Student: What surface of the target does this antibody Fv cover?

Tutor: It covers a mostly helical face of a DUF3227 domain-containing protein from Nitrososphaerota, where hydrophobic side chains lie among polar ones. Everything said here about binding comes from computed structures and outcomes, not from measurement.

Student: Here is the target sequence: MREAVRGLFRSILGETGTSVFEFNLTRILGRDPFELFYEDPPLFYEGLKKMFTAGADAILRLIGNVLINGSGLTNVTIEDFLNFMERGDPEAKAKLREMLLEFDRRKLRSGID

And here is the starting Fv: VH: EVQLVESGGGLVQPGGSLRLSCAASGFNLQYKAIHWVRQAPGKGLEWVASIATYLGETSYADSVKGRFTISADTSKNTAYLQMNSLRAEDTAVYYCARSNLRIRFLGDVPFPYWGQGTLVTVSS VL: DIQMTQSPSSLSASVGDRVTITCRASQSISSGLAWYQQKPGKAPKLLIYSASSLQSGVPSRFSGSRSGTDFTLTISSLQPEDFATYYCQQGYSSPFTFGQGTKVEIK

A model of the two together, with the target as the first chain:
């Protein structure tokens, strides 16, 4: 699962950008951000807000759009994704894991419909 | 497979206009940056313009500001370079290239994917 | 704008030679430097990104390094297919400027 999340970020930022993001967000959170993305989405989001301040919501939307497009799921909207990240309850986390598994299974670039 | 295919080059008189197209396939252009890079005959590479559609960002080399406009049509997965008020020094092969998005110090901006180029000749 | 000063403009070398090309940025660009190879009539090909990272499919005889604002492309043992023109490019901030190029020729 962690590697699926890292692959998602690599598809957006490239290898170097992903490493810089990982380093900075780990410093802010004290924990692995790629695990927190699916284990504690609200905490991940708080870390994102500390890192990007006013730009955090735009970045989260970008992440969500790339994940949705790369997963091939047509029944998940960007507002659904944002809701999952804010809730962080077992149902929301299960949906995020489903999206990440589909994204990883397809092994396609971000932006396939 | 990622592909970029340029078209629209040709012979034009000084002061004329051309529109170049960069048709993208194998990825969603909205979530990448597209760049135009030109090379005059026997000369080096010169960056011309970039568009990051998702970020709403465009940028231009000083040599083309006010004359060239970069744009994209995400429904056609195609980027464009509108070139107006063309000059002899604009004669070059024009390449389109793709990079990841530049998100405040985070994104890589190397150009791993390039088209084949299209020749623009500006001559009286 | 960030200027990229590349040297030498050209060099002659034999197969098997170690070749070094340098590029200097006019201000800090962190590690935001790429190297490209271009053969006549072809688009540039990315070799090295982020100063020292080897692009997929590029032979390991190519390497890149950084010392402050000085960047180096090294070909450890020149092969017949390596005779080409090489460009550095800063990808740190727009305008994404290129060096003027280095032509590597057969001695």
């Amino acid at each position: 699962m962690r590697e699926a999340v890292r692959g998602l970020f690599r598809s957006i930022l490239g290898e170097t950008g992903t490493s810089v993001f990982e380093f900075n967000l780990t410093r802010i959170l004290g924990r692995d951000p790629f695990e927190l993305f699916y284990e504690d989405p609200p905490l991940f989001y708080e870390g994102l807000k500390k890192m990007f301040t006013a730009g955090a919501d735009a970045i989260l939307r970008l992440i969500g759009n790339v994940l949705i497009n790369g997963s091939g799921l047509t029944n998940v909207t960007i507002e659904d994704f944002l809701n999952f990240m804010e809730r962080g309850d077992p149902e929301a986390k299960a949906k995020l894991r489903e999206m990440l598994l589909e994204f990883d299974r397809r092994k396609l670039r971000s932006g396939i419909d | 497979e990622v592909q970029l295919v340029e078209s629209g080059g040709g012979l034009v008189q000084p002061g004329g206009s051309l529109r170049l197209s960069c048709a993208a396939s194998g990825f969603n252009l909205q979530y990448k940056a597209i760049h135009w890079v030109r090379q005059a005959p026997g000369k080096g590479l010169e960056w011309v313009a970039s568009i990051a559609t998702y970020l709403g960002e465009t940028s231009y080399a000083d040599s083309v500001k006010g004359r060239f406009t970069i744009s994209a049509d995400t429904s056609k997965n195609t980027a464009y370079l509108q070139m107006n008020s063309l000059r002899a020094e604009d004669t070059a092969v024009y390449y389109c290239a793709r990079s990841n998005l530049r998100i405040r110090f985070l994104g890589d901006v190397p150009f791993p994917y390039w088209g084949q180029g299209t020749l623009v000749t500006v001559s009286s | 704008d960030i200027q990229m000063t590349q040297s030498p403009s050209s060099l002659s070398a034999s197969v098997g030679d170690r070749v070094t090309i340098t590029c200097r940025a006019s201000q800090s660009i962190s590690s935001g430097l790429a190297w490209y190879q271009q053969k006549p009539g072809k688009a540039p090909k990315l070799l090295i990104y982020s100063a020292s990272s080897l692009q997929s499919g590029v032979p390991s005889r190519f390497s890149g390094s950084r010392s402050g604002t000085d960047f180096t492309l090294t070909i450890s043992s020149l092969q017949p297919e390596d005779f080409a023109t090489y460009y550095c490019q800063q990808g740190y901030s727009s305008p994404f400027t290129f060096g003027q190029g280095t032509k590597v020729e057969i001695k």

With each chain numbered sequentially, how do they meet?

Tutor: In CDR-H3, VH Leu101, Ile103 and Leu106 lie against a hydrophobic patch formed by the target's Leu13, Val20, Phe21, Phe52, Ile59 and Leu62. VH Tyr31 in CDR-H1 and Tyr54 in CDR-H2 meet the helix carrying Leu62 and Asn65. VL Ser50 hydrogen-bonds to target Thr16. This design is our first incumbent, the best so far, on which each trial is built and against which it is judged.

Student: What happens with VH K32D+R104L?

Tutor: The modelled interface deteriorates sharply, and no reliable pose emerges. Lys32 and Arg104 hydrogen-bond to the target backbone at Ser11 and Phe52, respectively. Neither aspartate nor leucine can ordinarily donate such a bond from its side chain, which may explain the loss, though either substitution could be responsible.

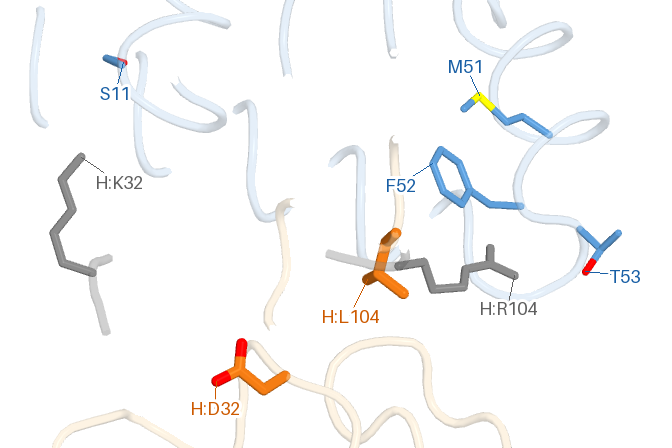
VH K32D+R104L near target Ser11, Met51 and Phe52, with old side chains in gray, new ones in orange and target residues in blue. Throughout, dashed lines are the polar contacts of just the one model drawn; the text goes by what most predictions agree on, which may be fewer bonds.

Student: And VH Y54F+R104W?

Tutor: There is a large deterioration, leaving the binder's placement uncertain. Tyr54 rests on target Leu62 and hydrogen-bonds to its backbone and to Asn65. Phenylalanine keeps the ring but lacks the hydroxyl, while tryptophan puts a rigid bulk where Arg104 reaches toward target Phe52. Their effects cannot be separated.

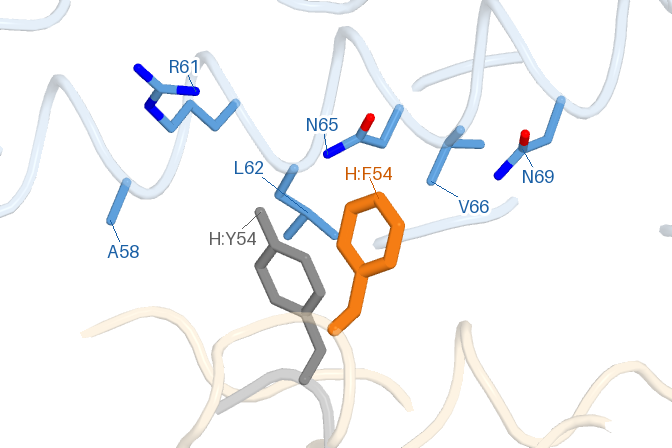
VH Y54F beside target Leu62, Asn65 and Val66.

Student: How does VH Y31I+F105H fare?

Tutor: The modelled interface deteriorates badly, with no trustworthy arrangement to inspect. Tyr31 lies across target Leu62, Asn65 and Val66, and branched isoleucine may cover them less well than a flat ring. Phe105 only grazes target Val20 and Met51, but a more polar histidine there could also matter.

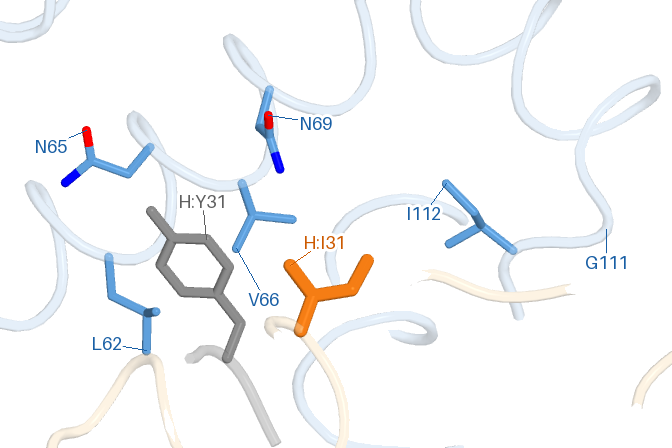
VH Y31I beside target Leu62, Asn65 and Val66.

Student: What about VH I103V+L106I?

Tutor: It brings a steep deterioration, and the complex has no dependable pose. Ile103 contacts target Leu13, Phe52 and Ile59, while Leu106 contacts Leu13, Val20, Phe21 and Phe52. Valine is a carbon shorter, and isoleucine branches nearer the backbone than leucine. Both remain hydrophobic, so I infer that shape matters on this patch.

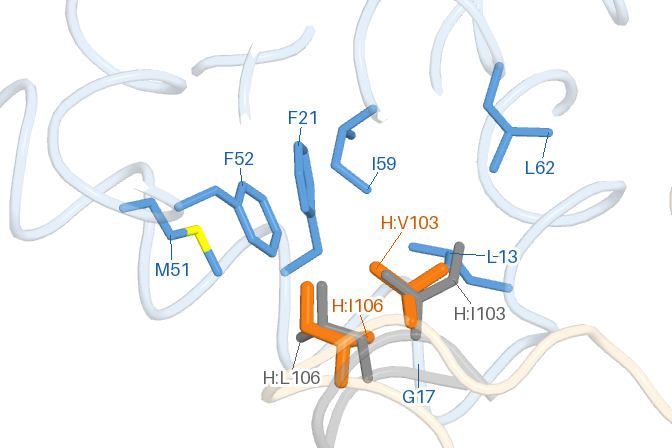
VH I103V+L106I among target Leu13, Phe21, Phe52 and Ile59.

Student: What does VH Y54W+D108N do?

Tutor: The modelled interface deteriorates greatly. Trp54 lies against target Arg61, Leu62 and Asn65, but the tyrosine's hydrogen bonds are gone. Asn108 also gives up the aspartate's faint contact with target Thr16. Both replacements of Tyr54 remove its hydroxyl, which suggests that the group is useful, although neither is tested alone.

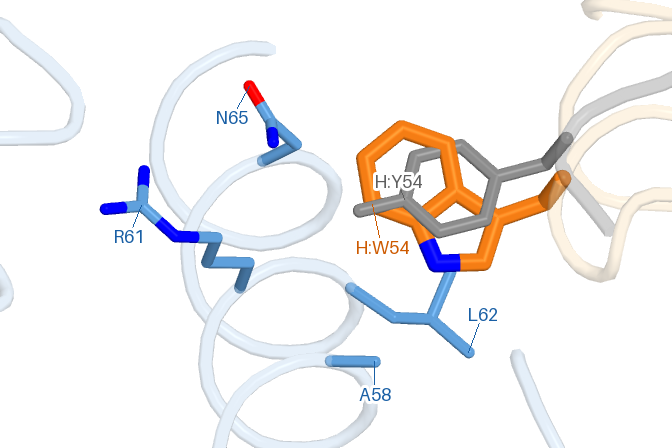
VH Y54W beside target Arg61, Leu62 and Asn65.

Student: And VH Y31F?

Tutor: The modelled interface improves, and this becomes the incumbent. The ring keeps target Asn65 and Val66 but exchanges Leu62 for Asn69. The tyrosine has no evident hydrogen bond to the target, so shedding its hydroxyl may cost little and let the ring settle better along the helix.

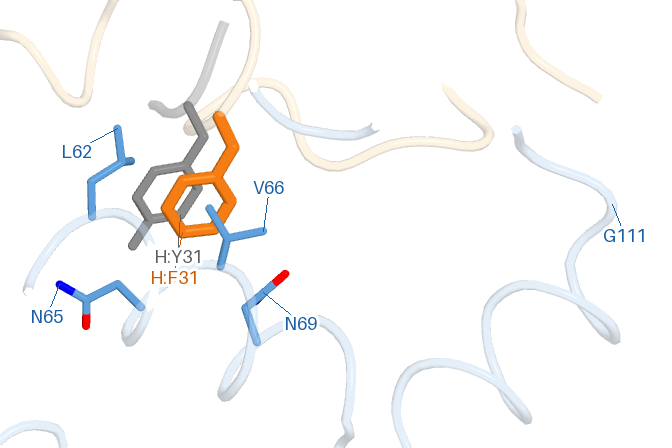
VH Y31F beside target Leu62, Asn65, Val66 and Asn69.

Student: What comes of VH R104F?

Tutor: The modelled interface is essentially unchanged, so the incumbent stays. Arg104 both leans on target Phe52 and hydrogen-bonds to its backbone. Phenylalanine loses the bond but lies against Phe52 and Ile59, and elsewhere VH Lys32 gains a salt bridge with target Asp113. These gains may offset the loss, so that bond alone is unlikely to explain the earlier results.

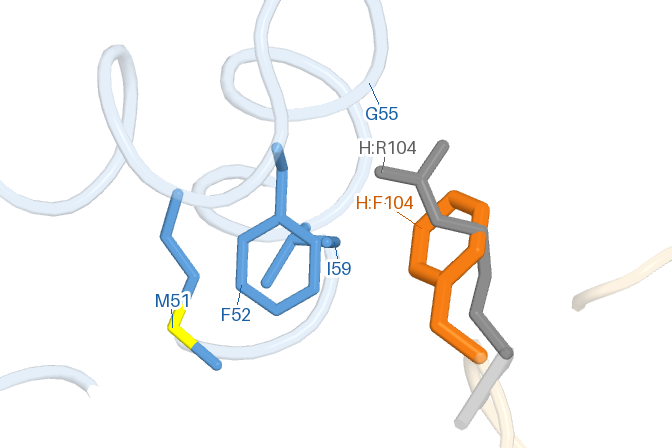
VH R104F near target Phe52, Gly55 and Ile59.

Student: How about VH F31W+G107F?

Tutor: A severe deterioration follows, and the binder cannot be placed reliably. Tryptophan may be too large for the spot Phe31 occupies against target Asn65, Val66 and Asn69. Gly107 has no consistent target contact, but replacing glycine with phenylalanine could restrict or crowd CDR-H3.

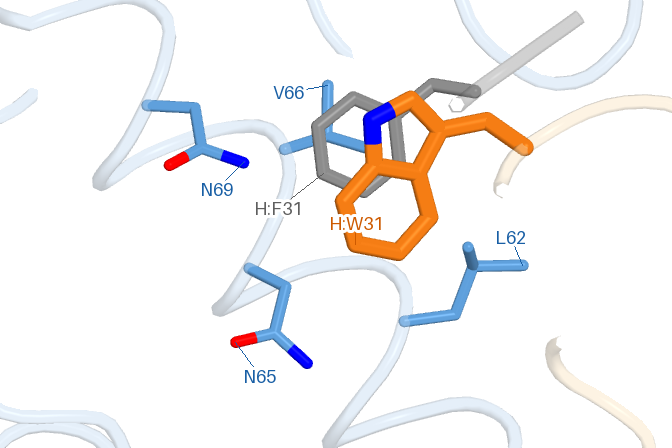
VH F31W beside target Asn65, Val66 and Asn69.

Student: And VH G26W+R104M?

Tutor: The modelled interface deteriorates heavily, with no convincing pose. Gly26 just brushes target Ile112, and tryptophan there could disturb CDR-H1. Methionine cannot make the bond from Arg104 to the target's Phe52 backbone, but neither can the tolerated phenylalanine, so the old contacts do not settle the cause.

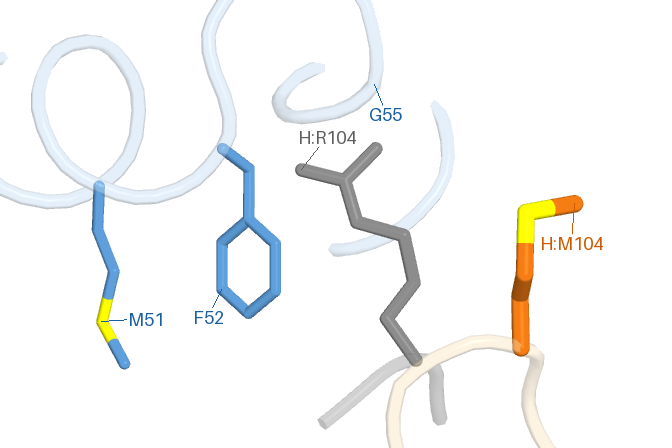
VH R104M laid onto the incumbent's pose, near target Met51, Phe52 and Gly55.

Student: What happens with VH N100Y+Y113H?

Tutor: This pair improves the modelled interface and is carried forward alongside Phe31. Asn100 touches target Ile12 and Leu13. Tyr100 keeps those, extends to Ser11, Gly14 and Asp113, and hydrogen-bonds to both the backbone and side chain of Asp113. A long ring with a polar tip seems suited to bridging these separate stretches of the target. VH His113 only skims target Asp113, where the old tyrosine has no lasting contact. This trial alone cannot divide the credit.

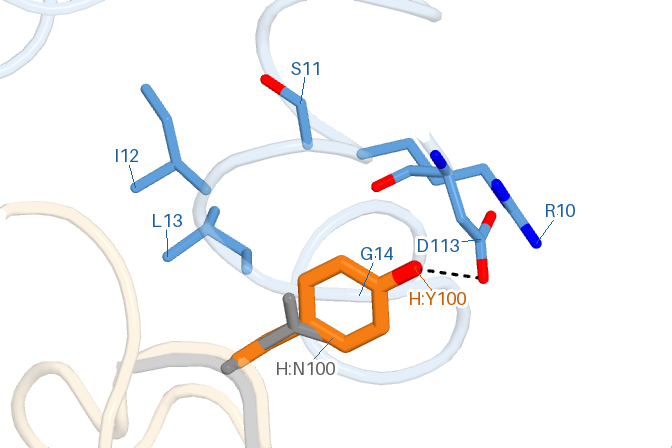
VH N100Y among target Ser11, Ile12, Leu13, Gly14 and Asp113.

Student: What about VH L101S+L106F?

Tutor: The modelled interface deteriorates drastically, and the pose is unresolved. Leu101 rests on target Leu62, and its backbone hydrogen-bonds to that of target Ile12. Serine could keep that bond in principle, but offers little hydrophobic surface. Phenylalanine may meanwhile overfill the place of Leu106 among target Leu13, Val20, Phe21 and Phe52.

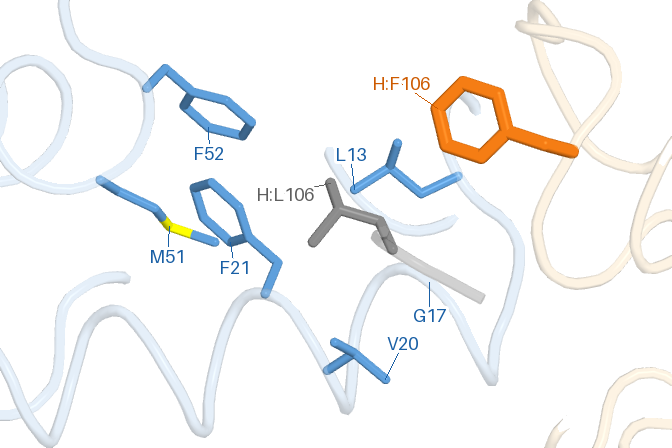
VH L106F laid onto the incumbent's pose, among target Leu13, Val20, Phe21 and Phe52.

Student: How does VH F31G+R98K turn out?

Tutor: It causes a major deterioration, with no credible docking. Glycine removes the ring that covers target Asn65, Val66 and Asn69. Arg98 forms a salt bridge with target Asp113, and lysine keeps the charge with a shorter reach and different geometry. Either change could be costly.

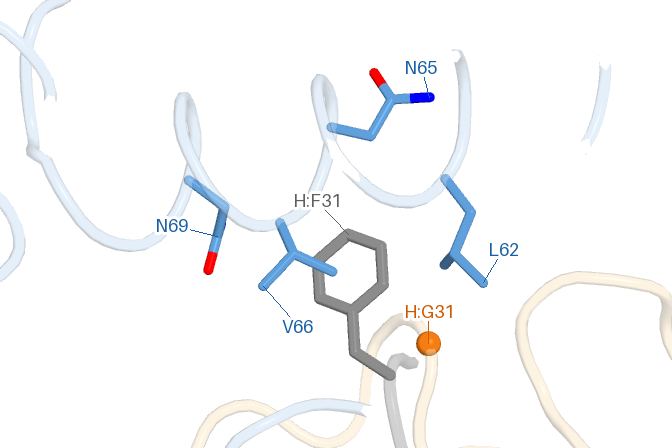
VH F31G laid onto the incumbent's pose, beside target Asn65, Val66 and Asn69.

Student: And VH Y100N?

Tutor: The modelled interface deteriorates. The restored asparagine touches only target Ile12 and Leu13, losing the wider packing and the hydrogen bonds to Asp113. Because VH His113 stays in place, this isolates a contribution from Tyr100. Whether the histidine helps remains open.

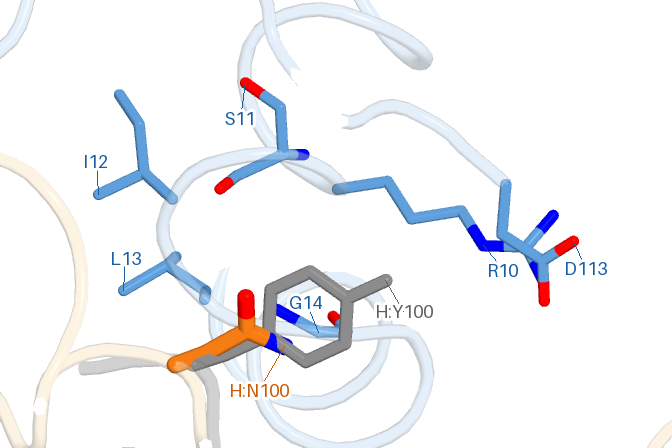
VH Y100N among target Ser11, Ile12, Leu13, Gly14 and Asp113.

Student: What does VH F27W+I103S do?

Tutor: The deterioration is large, and no pose can be trusted. Small, polar serine would probably leave a gap where Ile103 meets target Leu13, Phe52 and Ile59. Phe27 does not consistently touch the target, though enlarging it could reshape CDR-H1.

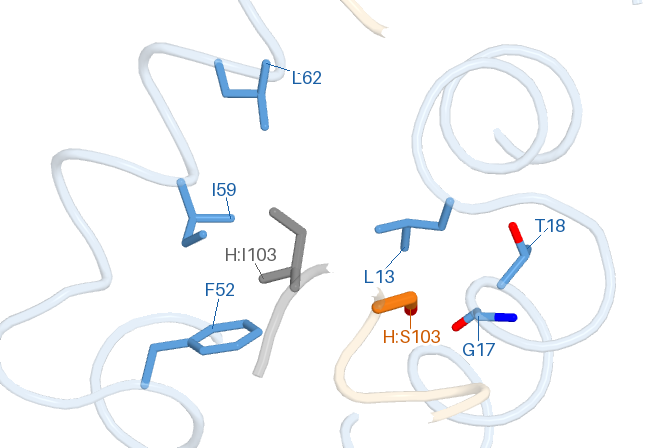
VH I103S laid onto the incumbent's pose, near target Leu13, Phe52 and Ile59.

Student: And VH I103W?

Tutor: The modelled interface deteriorates substantially. Tryptophan keeps target Leu13 and Ile59 and reaches Leu62 and Ile63, but loses Phe52. Neighbouring VH Arg104 also loses its bond to the Phe52 backbone. The larger ring probably displaces the loop, and this time the cost belongs to a single substitution.

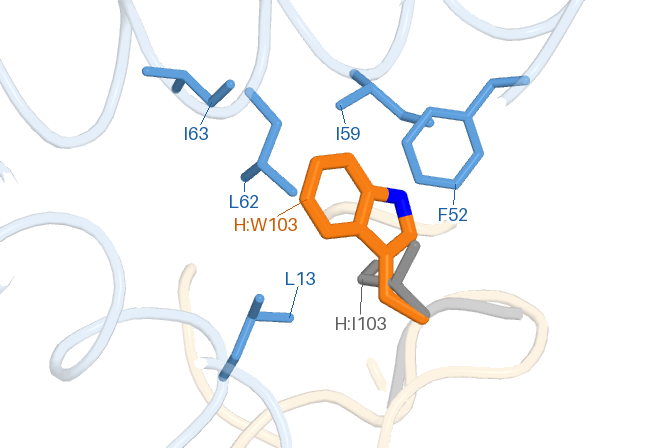
VH I103W among target Leu13, Phe52, Ile59, Leu62 and Ile63.

Student: Which design is best overall?

Tutor: The one carrying VH Y31F+N100Y+Y113H. Its modelled interface is confidently predicted and greatly improved over the start. Its sequence is: VH: EVQLVESGGGLVQPGGSLRLSCAASGFNLQFKAIHWVRQAPGKGLEWVASIATYLGETSYADSVKGRFTISADTSKNTAYLQMNSLRAEDTAVYYCARSYLRIRFLGDVPFPHWGQGTLVTVSS VL: DIQMTQSPSSLSASVGDRVTITCRASQSISSGLAWYQQKPGKAPKLLIYSASSLQSGVPSRFSGSRSGTDFTLTISSLQPEDFATYYCQQGYSSPFTFGQGTKVEIK

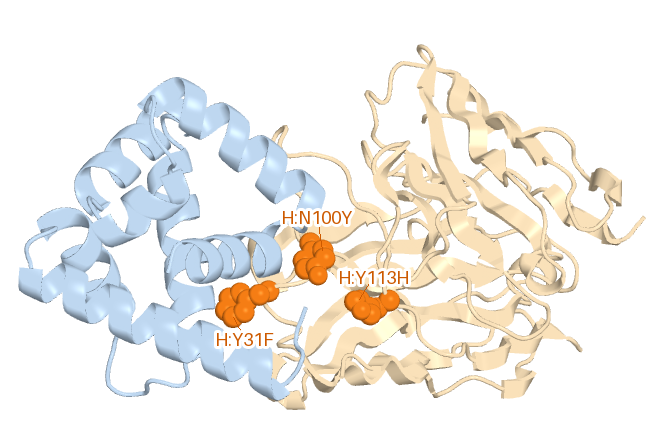
The whole final complex, with the target pale blue, the binder pale orange and side chains that differ from the start as orange spheres.

Student: So what does this target want from a binder?

Tutor: The predictions favor a closely fitted aliphatic core, with VH Leu101, Ile103 and Leu106 covering the patch around target Leu13, Phe52 and Leu62. At its rim they favor VH Phe31 along target Asn65, Val66 and Asn69, and VH Tyr100 spanning from Ile12 to Asp113. VH position 104 accepts arginine or phenylalanine against target Phe52.

The best design also has polar links worth preserving, though none is tested alone: VH Asn28 to target Asn69, VH Lys32 to the Ser11 backbone, VH Tyr54 to Asn65, VH Arg98 to Asp113, and VL Ser50 to Thr16.

The predictions most directly disfavor tryptophan at VH 103 and a return to asparagine at VH 100. Less certainly, since those substitutions come in pairs, they argue against shrinking or reshaping the core side chains, removing the hydroxyl of VH Tyr54, or replacing loop glycines with bulky rings.